# Fitting an antibody to an acidic face of CitS

How can a binder cover nonpolar side chains that lie among carboxylates, which are costly to strip of water? That is the challenge facing an antibody Fv at this site on the sensor protein CitS from Halalkalibacterium halodurans.

Target: AQTHEFSNKLNTISGFLQLGKIDEAVDFIQKERKIQQEWIHFFIERVNDPTVSAVLLGKISQAQELGIDVDIDPSSQLLTPLQERQQELLVTMIGNLLENAFDALLASGIENKKIYISFTDMGDDFIFEVEDNGPGIPPQLMESIFEEGFSTKEGTHRGFGLALVKKAVHELGGAIFLEEGELGGACFVLTIPKHE

Starting design: VH: EVQLVESGGGLVQPGGSLRLSCAASGFTFSNYHIHWVRQAPGKGLEWVARISPSGGYTRYADSVKGRFTISADTSKNTAYLQMNSLRAEDTAVYYCARGGFRWPFDSWGQGTLVTVSS VL: DIQMTQSPSSLSASVGDRVTITCRASQSIYSYVAWYQQKPGKAPKLLIYKASSLESGVPSRFSGSRSGTDFTLTISSLQPEDFATYYCQQHYSWPYTFGQGTKVEIK

Computed backbone of the complex, before any changes:
Amino acid sequence: AQTHEFSNKLNTISGFLQLGKIDEAVDFIQKERKIQQEWIHFFIERVNDPTVSAVLLGKISQAQELGIDVDIDPSSQLLTPLQERQQELLVTMIGNLLENAFDALLASGIENKKIYISFTDMGDDFIFEVEDNGPGIPPQLMESIFEEGFSTKEGTHRGFGLALVKKAVHELGGAIFLEEGELGGACFVLTIPKHE
Amino acid sequence: EVQLVESGGGLVQPGGSLRLSCAASGFTFSNYHIHWVRQAPGKGLEWVARISPSGGYTRYADSVKGRFTISADTSKNTAYLQMNSLRAEDTAVYYCARGGFRWPFDSWGQGTLVTVSS
Amino acid sequence: DIQMTQSPSSLSASVGDRVTITCRASQSIYSYVAWYQQKPGKAPKLLIYKASSLESGVPSRFSGSRSGTDFTLTISSLQPEDFATYYCQQHYSWPYTFGQGTKVEIK
């Protein structure tokens, strides 16, 4: 799916060039670069870890291709250095939480799909929050969504992603919480102690 | 200098409505959460509502959910609290305060008194 | 909701005394506790955030600490201007909740 969308953009550029519409090709490329440049400026100021920045930027780009609007809380920051293992597991956890949100939103039929991301390093913990405006999680399922093999979608996305997140955060001495989202969907909160 | 100035308080009958304003200056408004916190006469502090102005994302205390609406106009650096279906227990000094994700209320306004009485 | 249980509700002390106020969270909130000072007719003022970090402009006689879900505000040598009501508050998750307050009075 990602390669199909990327190929479509390349075909558009190639089409403009083959038709001799060089100005149109340049405008198309510059529009794509401007959107990415605005996110890059945000991450340069707010996130010192280049690997975490890369996964977030990549997932934001994927969300755009999927028609999902992503906002990041402007007070977010991750300026405290991560240990190598913290970085590896955090990247995995962020990716899996966002993929879970994508899957929930894509299956939902909701037209104005939204994800809200927040994170901070201002306390003794790193904290990440991922919220969507999807269908949410029924209260009776809140503990079982972290079990291996759990899925509410027939084979579309198995529960291994959330189970992996739970294992990863516990390896770092942290925790994952599911909270009721103000957008009407799920809100997952990761907490990771800095002193490990 | 960071400043938050509340206005719009007053006397209102039960069941009535009132709109509070919080004018902010001295900081980048869209980078912070704006909160309303209230204090009944002689009582402690109770958080009421929060907004993230850039995204319009809101949170409410259960005691006011469905009756109060927090909003913001980023072009005016101003937050609002629309209070409907007011009750005697809503009588309090209402403060607006600046915060953020996992961040405390680091600046407060002077407060505005709301009295709900017949 | 996360309950913040603050004690004592009041205390009497003399200038120069060491004062200790405690606050217990009903669940883990890591270090996301703030302490506020409030004088009559005035808005609260932030003293301590993240359990132990001193807000700019706050005298060094104020300090905070954490042990698990127990949090402490200490005033090492009470001054005349420190007679006020003090509140703890968790800033970890909404609904953001306060302790009931501790009134510090002249003995």

All structures and binding outcomes here come from computation, not experiment. Binder residues are marked heavy or light, the others belong to CitS, and numbering is sequential along each chain.

## Candidate 1

Problem: The starting design has no reliable modelled placement, so its contacts are unknown. What does heavy H33G, in CDR-H1, do?

Solution: It fares equally poorly in silico. Removing the ring leaves the placement unresolved, and histidine stays.

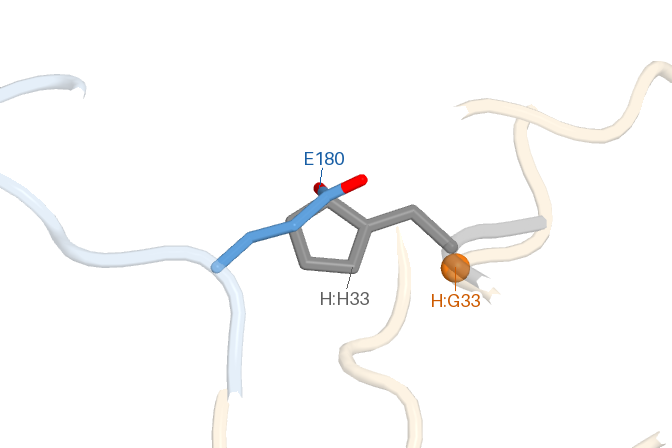
Heavy H33G near E180, with the old binder overlaid on the new pose, the old side chain gray, the new orange and the target blue. The close-ups each come from a single predicted structure, whose polar contacts are dashed; the description keeps to bonds found in a majority of the models.

## Candidate 2

Problem: With no known contacts to consult, what follows from heavy G55K in CDR-H2 plus light K50D in CDR-L2?

Solution: The pair far outperforms the start in silico and becomes the working design. Heavy K55 forms a salt bridge with D71, while light D50 hydrogen-bonds to the G123 backbone. Either replacement might be what settles the complex.

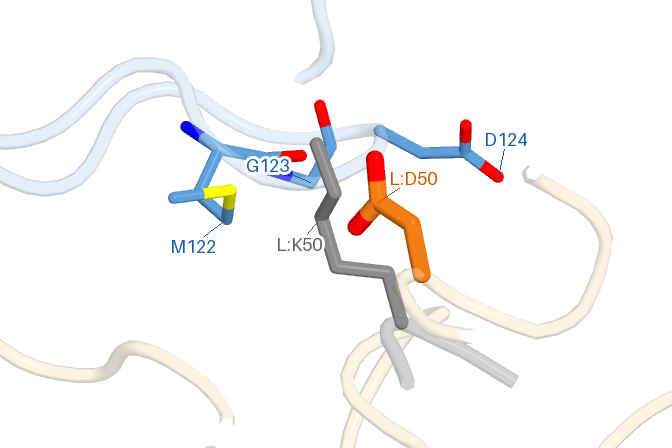
Light K50D beside M122, G123 and D124.

## Candidate 3

Problem: Light Y96, in CDR-L3, makes no consistent target contact. Does light Y96R matter?

Solution: It outperforms the working design in silico and is kept. The arginine also lacks a steady partner, and two contacts disappear: heavy Y57 with E182 and light R66 with D124. Contacts do not explain the gain, though overall charge may contribute.

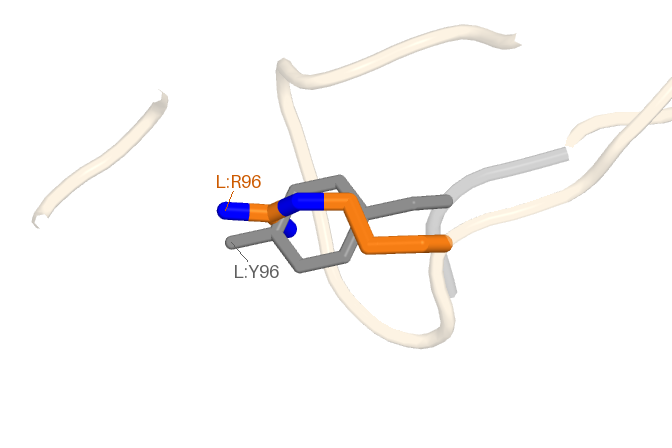
Light Y96R, with no target residue close enough to draw.

## Candidate 4

Problem: Heavy R102, in CDR-H3, pairs with E129 and E179 and, like light Y92, rests against I127. Light D50 meets G123 and bonds to the D124 backbone, near that residue's negative charge. How do heavy R102Q, light D50H and light Y92H fare?

Solution: They underperform severely in silico and are dropped. No dependable placement remains. Losing the arginine's salt bridges is a plausible cause, but it is not isolated.

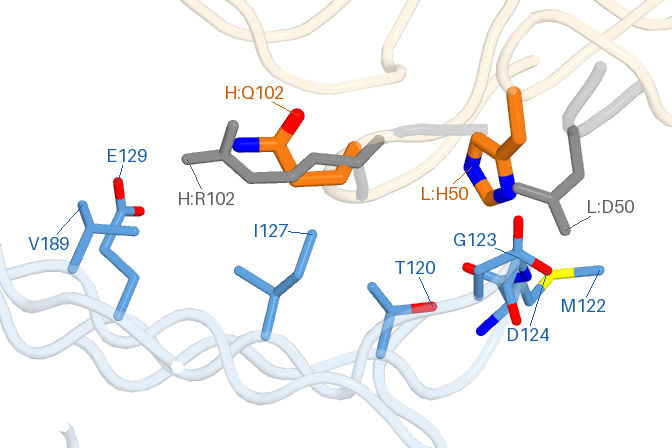
Heavy R102Q and light D50H with G123, D124, I127 and E129.

## Candidate 5

Problem: Light Y30, in CDR-L1, lies against D125 and hydrogen-bonds to T191; light D50 adjoins G123 and D124. What happens with light Y30K and light D50R?

Solution: This candidate underperforms by a wide margin in silico and is discarded. Its placement becomes uncertain, suggesting that added positive charge cannot substitute for local fit.

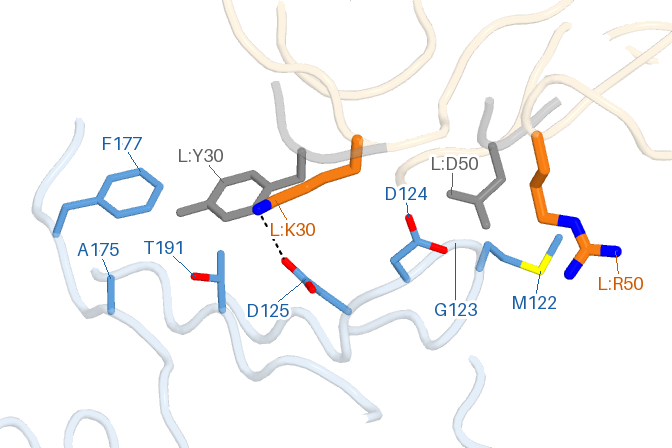
Light Y30K and light D50R with G123, D124, D125 and T191.

## Candidate 6

Problem: Heavy K55 pairs with D71, light D50 bonds to the D124 backbone, and light S93, in CDR-L3, has no regular partner. What do heavy K55G, light D50A and light S93Y yield?

Solution: Together they outperform the working design in silico and are carried forward. Light A50 meets M122, light Y93 grazes E179, and the D71 salt bridge goes. Elsewhere, heavy S54 reaches P74, heavy Y57 regains E182, and light Y32 meets T120. Relief of repulsion near D124 may help, although no single replacement can be credited.

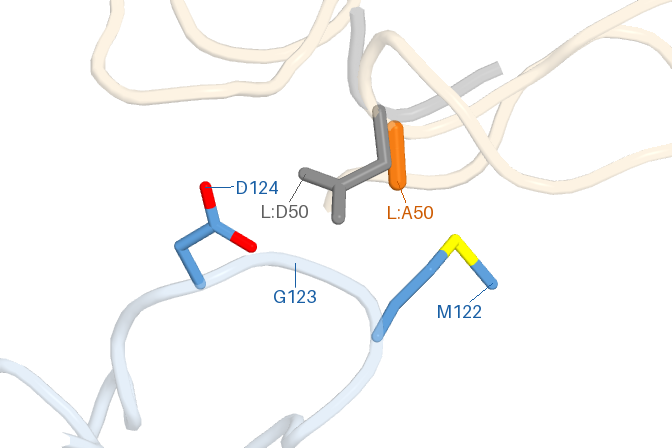
Light D50A beside M122, G123 and D124.

## Candidate 7

Problem: Heavy R50, in CDR-H2, forms a salt bridge with E182. What is the effect of heavy R50N?

Solution: It underperforms in silico, so arginine stays. The shorter, neutral asparagine holds no target contact. New hydrogen bonds from heavy S54 to D71 and heavy Y57 to E131 apparently cannot repay the lost charge pair.

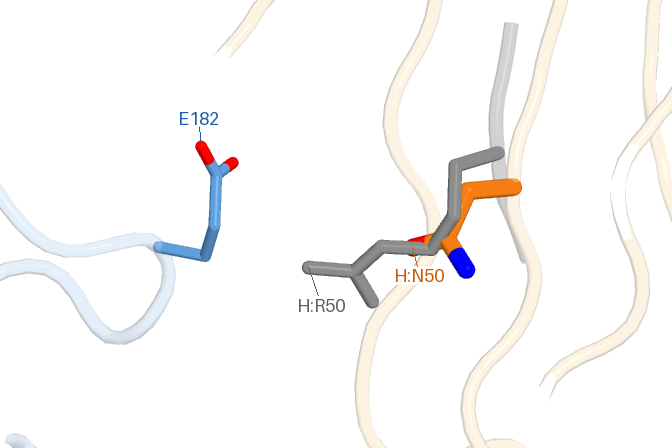
Heavy R50N near E182.

## Candidate 8

Problem: Heavy G55 has no lasting contact with CitS. How does heavy G55H compare?

Solution: The two are about level in silico, and the working design stands. Histidine hydrogen-bonds to D71 and leans on Y116, while heavy S54 loses P74. These changes may offset each other.

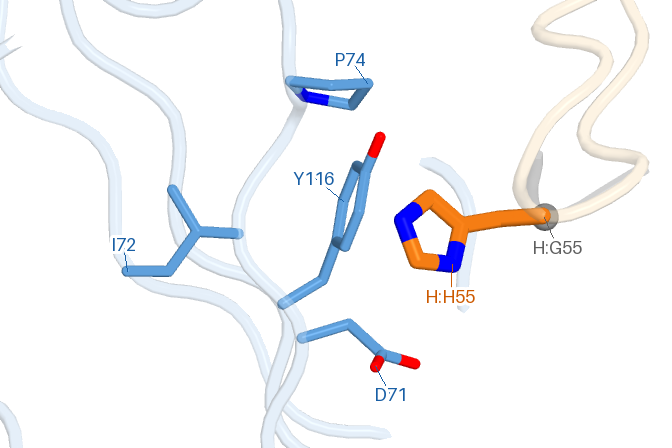
Heavy G55H among D71, I72, P74 and Y116.

## Candidate 9

Problem: Heavy F101, in CDR-H3, covers S118, F119, T120, I127 and E129, and its backbone bonds to S75. What does heavy F101Y change?

Solution: Performance in silico is essentially unchanged, so it is not adopted. Tyrosine preserves those contacts and adds a hydrogen bond to E129, perhaps just repaying the cost of displacing water.

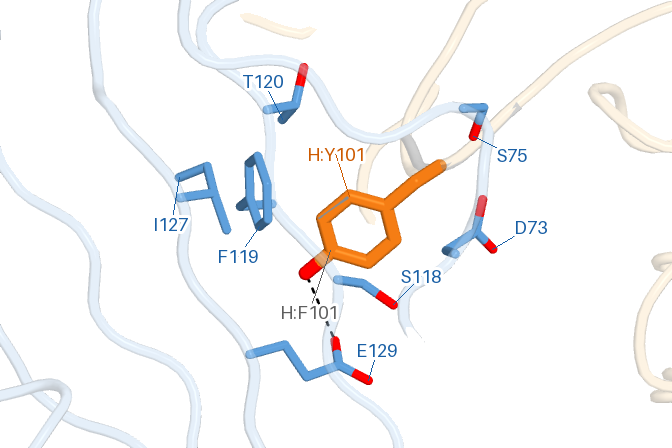
Heavy F101Y with S75, S118, F119, T120, I127 and E129.

## Candidate 10

Problem: Heavy N31, in CDR-H1, rests on P74; light S28 and light S53 lack steady partners. What comes of heavy N31D, light S28R and light S53H?

Solution: They roughly match the working design in silico and are set aside. Heavy D31 only brushes P74 and S75, light H53 skims M122, and light R28 remains unengaged. These positions appear peripheral.

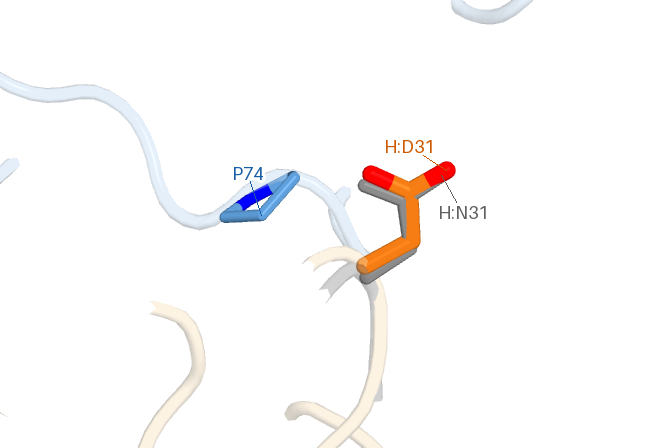
Heavy N31D near P74.

## Candidate 11

Problem: Light A50 contacts M122, light S53 has no stable partner, and light Y93 grazes E179. How do light A50D, light S53R and light Y93S perform?

Solution: In silico the trio underperforms heavily and is rejected. Light D50 recovers its backbone bond but again approaches the charge of D124, light R53 sits near K194, and light S93 loses E179. Like-charge repulsion at two places is a likely contributor.

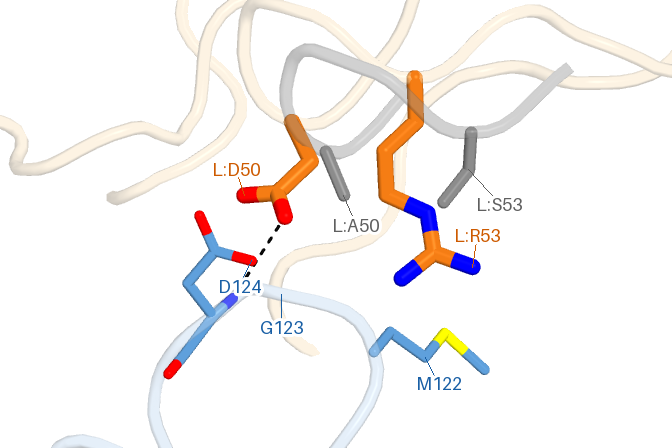
Light A50D and light S53R with M122, G123 and D124.

## Candidate 12

Problem: Heavy G55 lacks a partner, while heavy F101 covers the strand surface around I127. What happens when heavy G55H and heavy F101Y are combined?

Solution: The combination slightly outperforms the working design in silico and replaces it. Heavy H55 engages D71 and Y116, and heavy Y101 bonds to E129. Each was neutral alone, so two marginal benefits may be adding up.

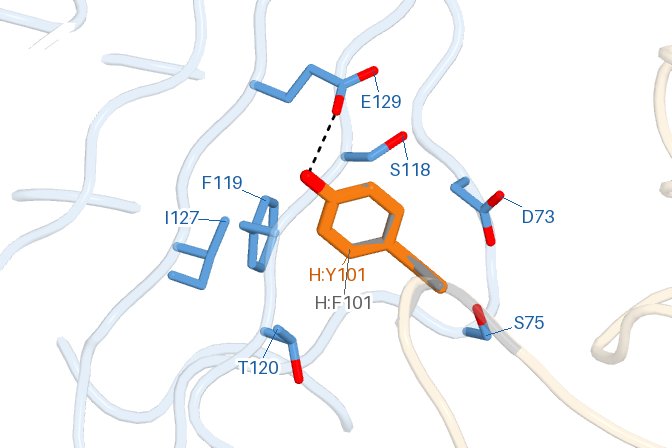
Heavy F101Y amid S75, T120, I127 and E129.

## Candidate 13

Problem: Heavy R59, in CDR-H2, bonds to the E180 backbone and pairs with E182. What does heavy R59N do?

Solution: Asparagine underperforms in silico and is not kept. It hydrogen-bonds to E182, but that glutamate loses both salt bridges, including the one from heavy R50, and its contact with heavy Y57. The arginine probably helps organize this cluster.

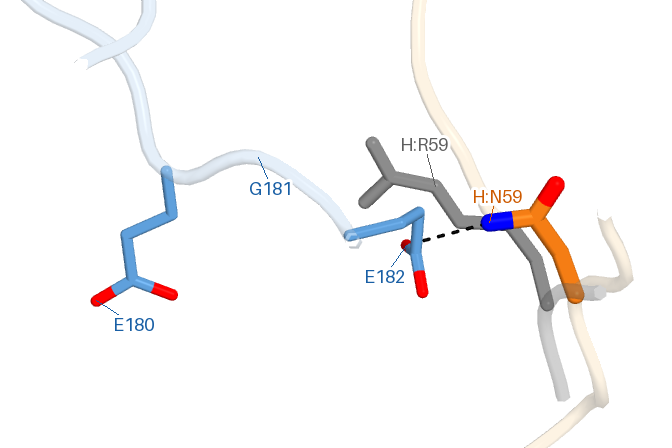
Heavy R59N beside E180, G181 and E182.

## Candidate 14

Problem: Heavy T58, in CDR-H2, just reaches E182, and light Y30 lies against T191. What results from heavy T58K with light Y30M?

Solution: It is a near tie in silico, leaving the working design unchanged. Heavy K58 still only skims E182. Light M30 contacts D125 and T191, while light Y32 loses its bond to the D125 backbone. Methionine seems an adequate substitute for the ring.

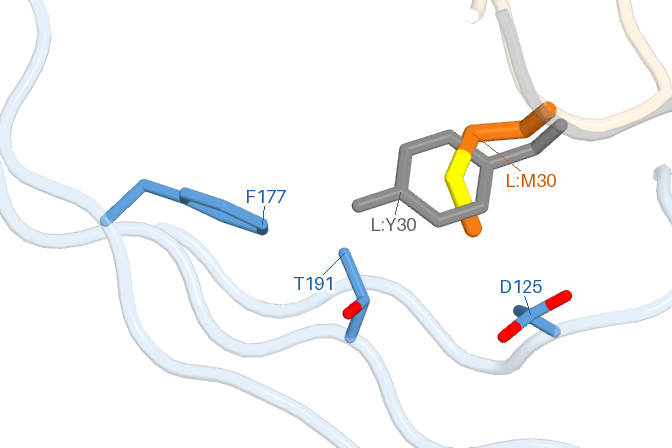
Light Y30M with D125, F177 and T191.

## What this target wants

The best design overall is candidate 12, which far outperforms the start in silico and has a confidently predicted interface. It carries heavy G55H and F101Y with light K50A, S93Y and Y96R.

Final design: VH: EVQLVESGGGLVQPGGSLRLSCAASGFTFSNYHIHWVRQAPGKGLEWVARISPSHGYTRYADSVKGRFTISADTSKNTAYLQMNSLRAEDTAVYYCARGGYRWPFDSWGQGTLVTVSS VL: DIQMTQSPSSLSASVGDRVTITCRASQSIYSYVAWYQQKPGKAPKLLIYAASSLESGVPSRFSGSRSGTDFTLTISSLQPEDFATYYCQQHYYWPRTFGQGTKVEIK

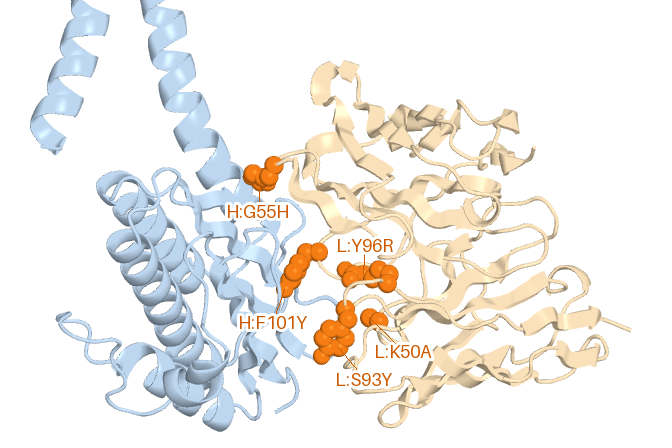
The final complex, with CitS pale blue, the binder pale orange and side chains that differ from the start as orange spheres.

The predictions favor arginines that reach particular carboxylates: heavy R50 and R59 at E182, and probably heavy R102 at E129 and E179. They favor an aromatic ring at heavy 101 across the strands, with a slight edge for tyrosine when heavy H55 meets D71. Around M122, the preferred design places small, neutral light A50 alongside heavy W103, heavy P104 and light Y49. Arginine is also favored at light 96, without direct contact.

The modelled results argue against shortening the paired arginines and, less certainly because those replacements came in groups, against placing like charges near D124 or K194 or making light 30 and 50 both basic.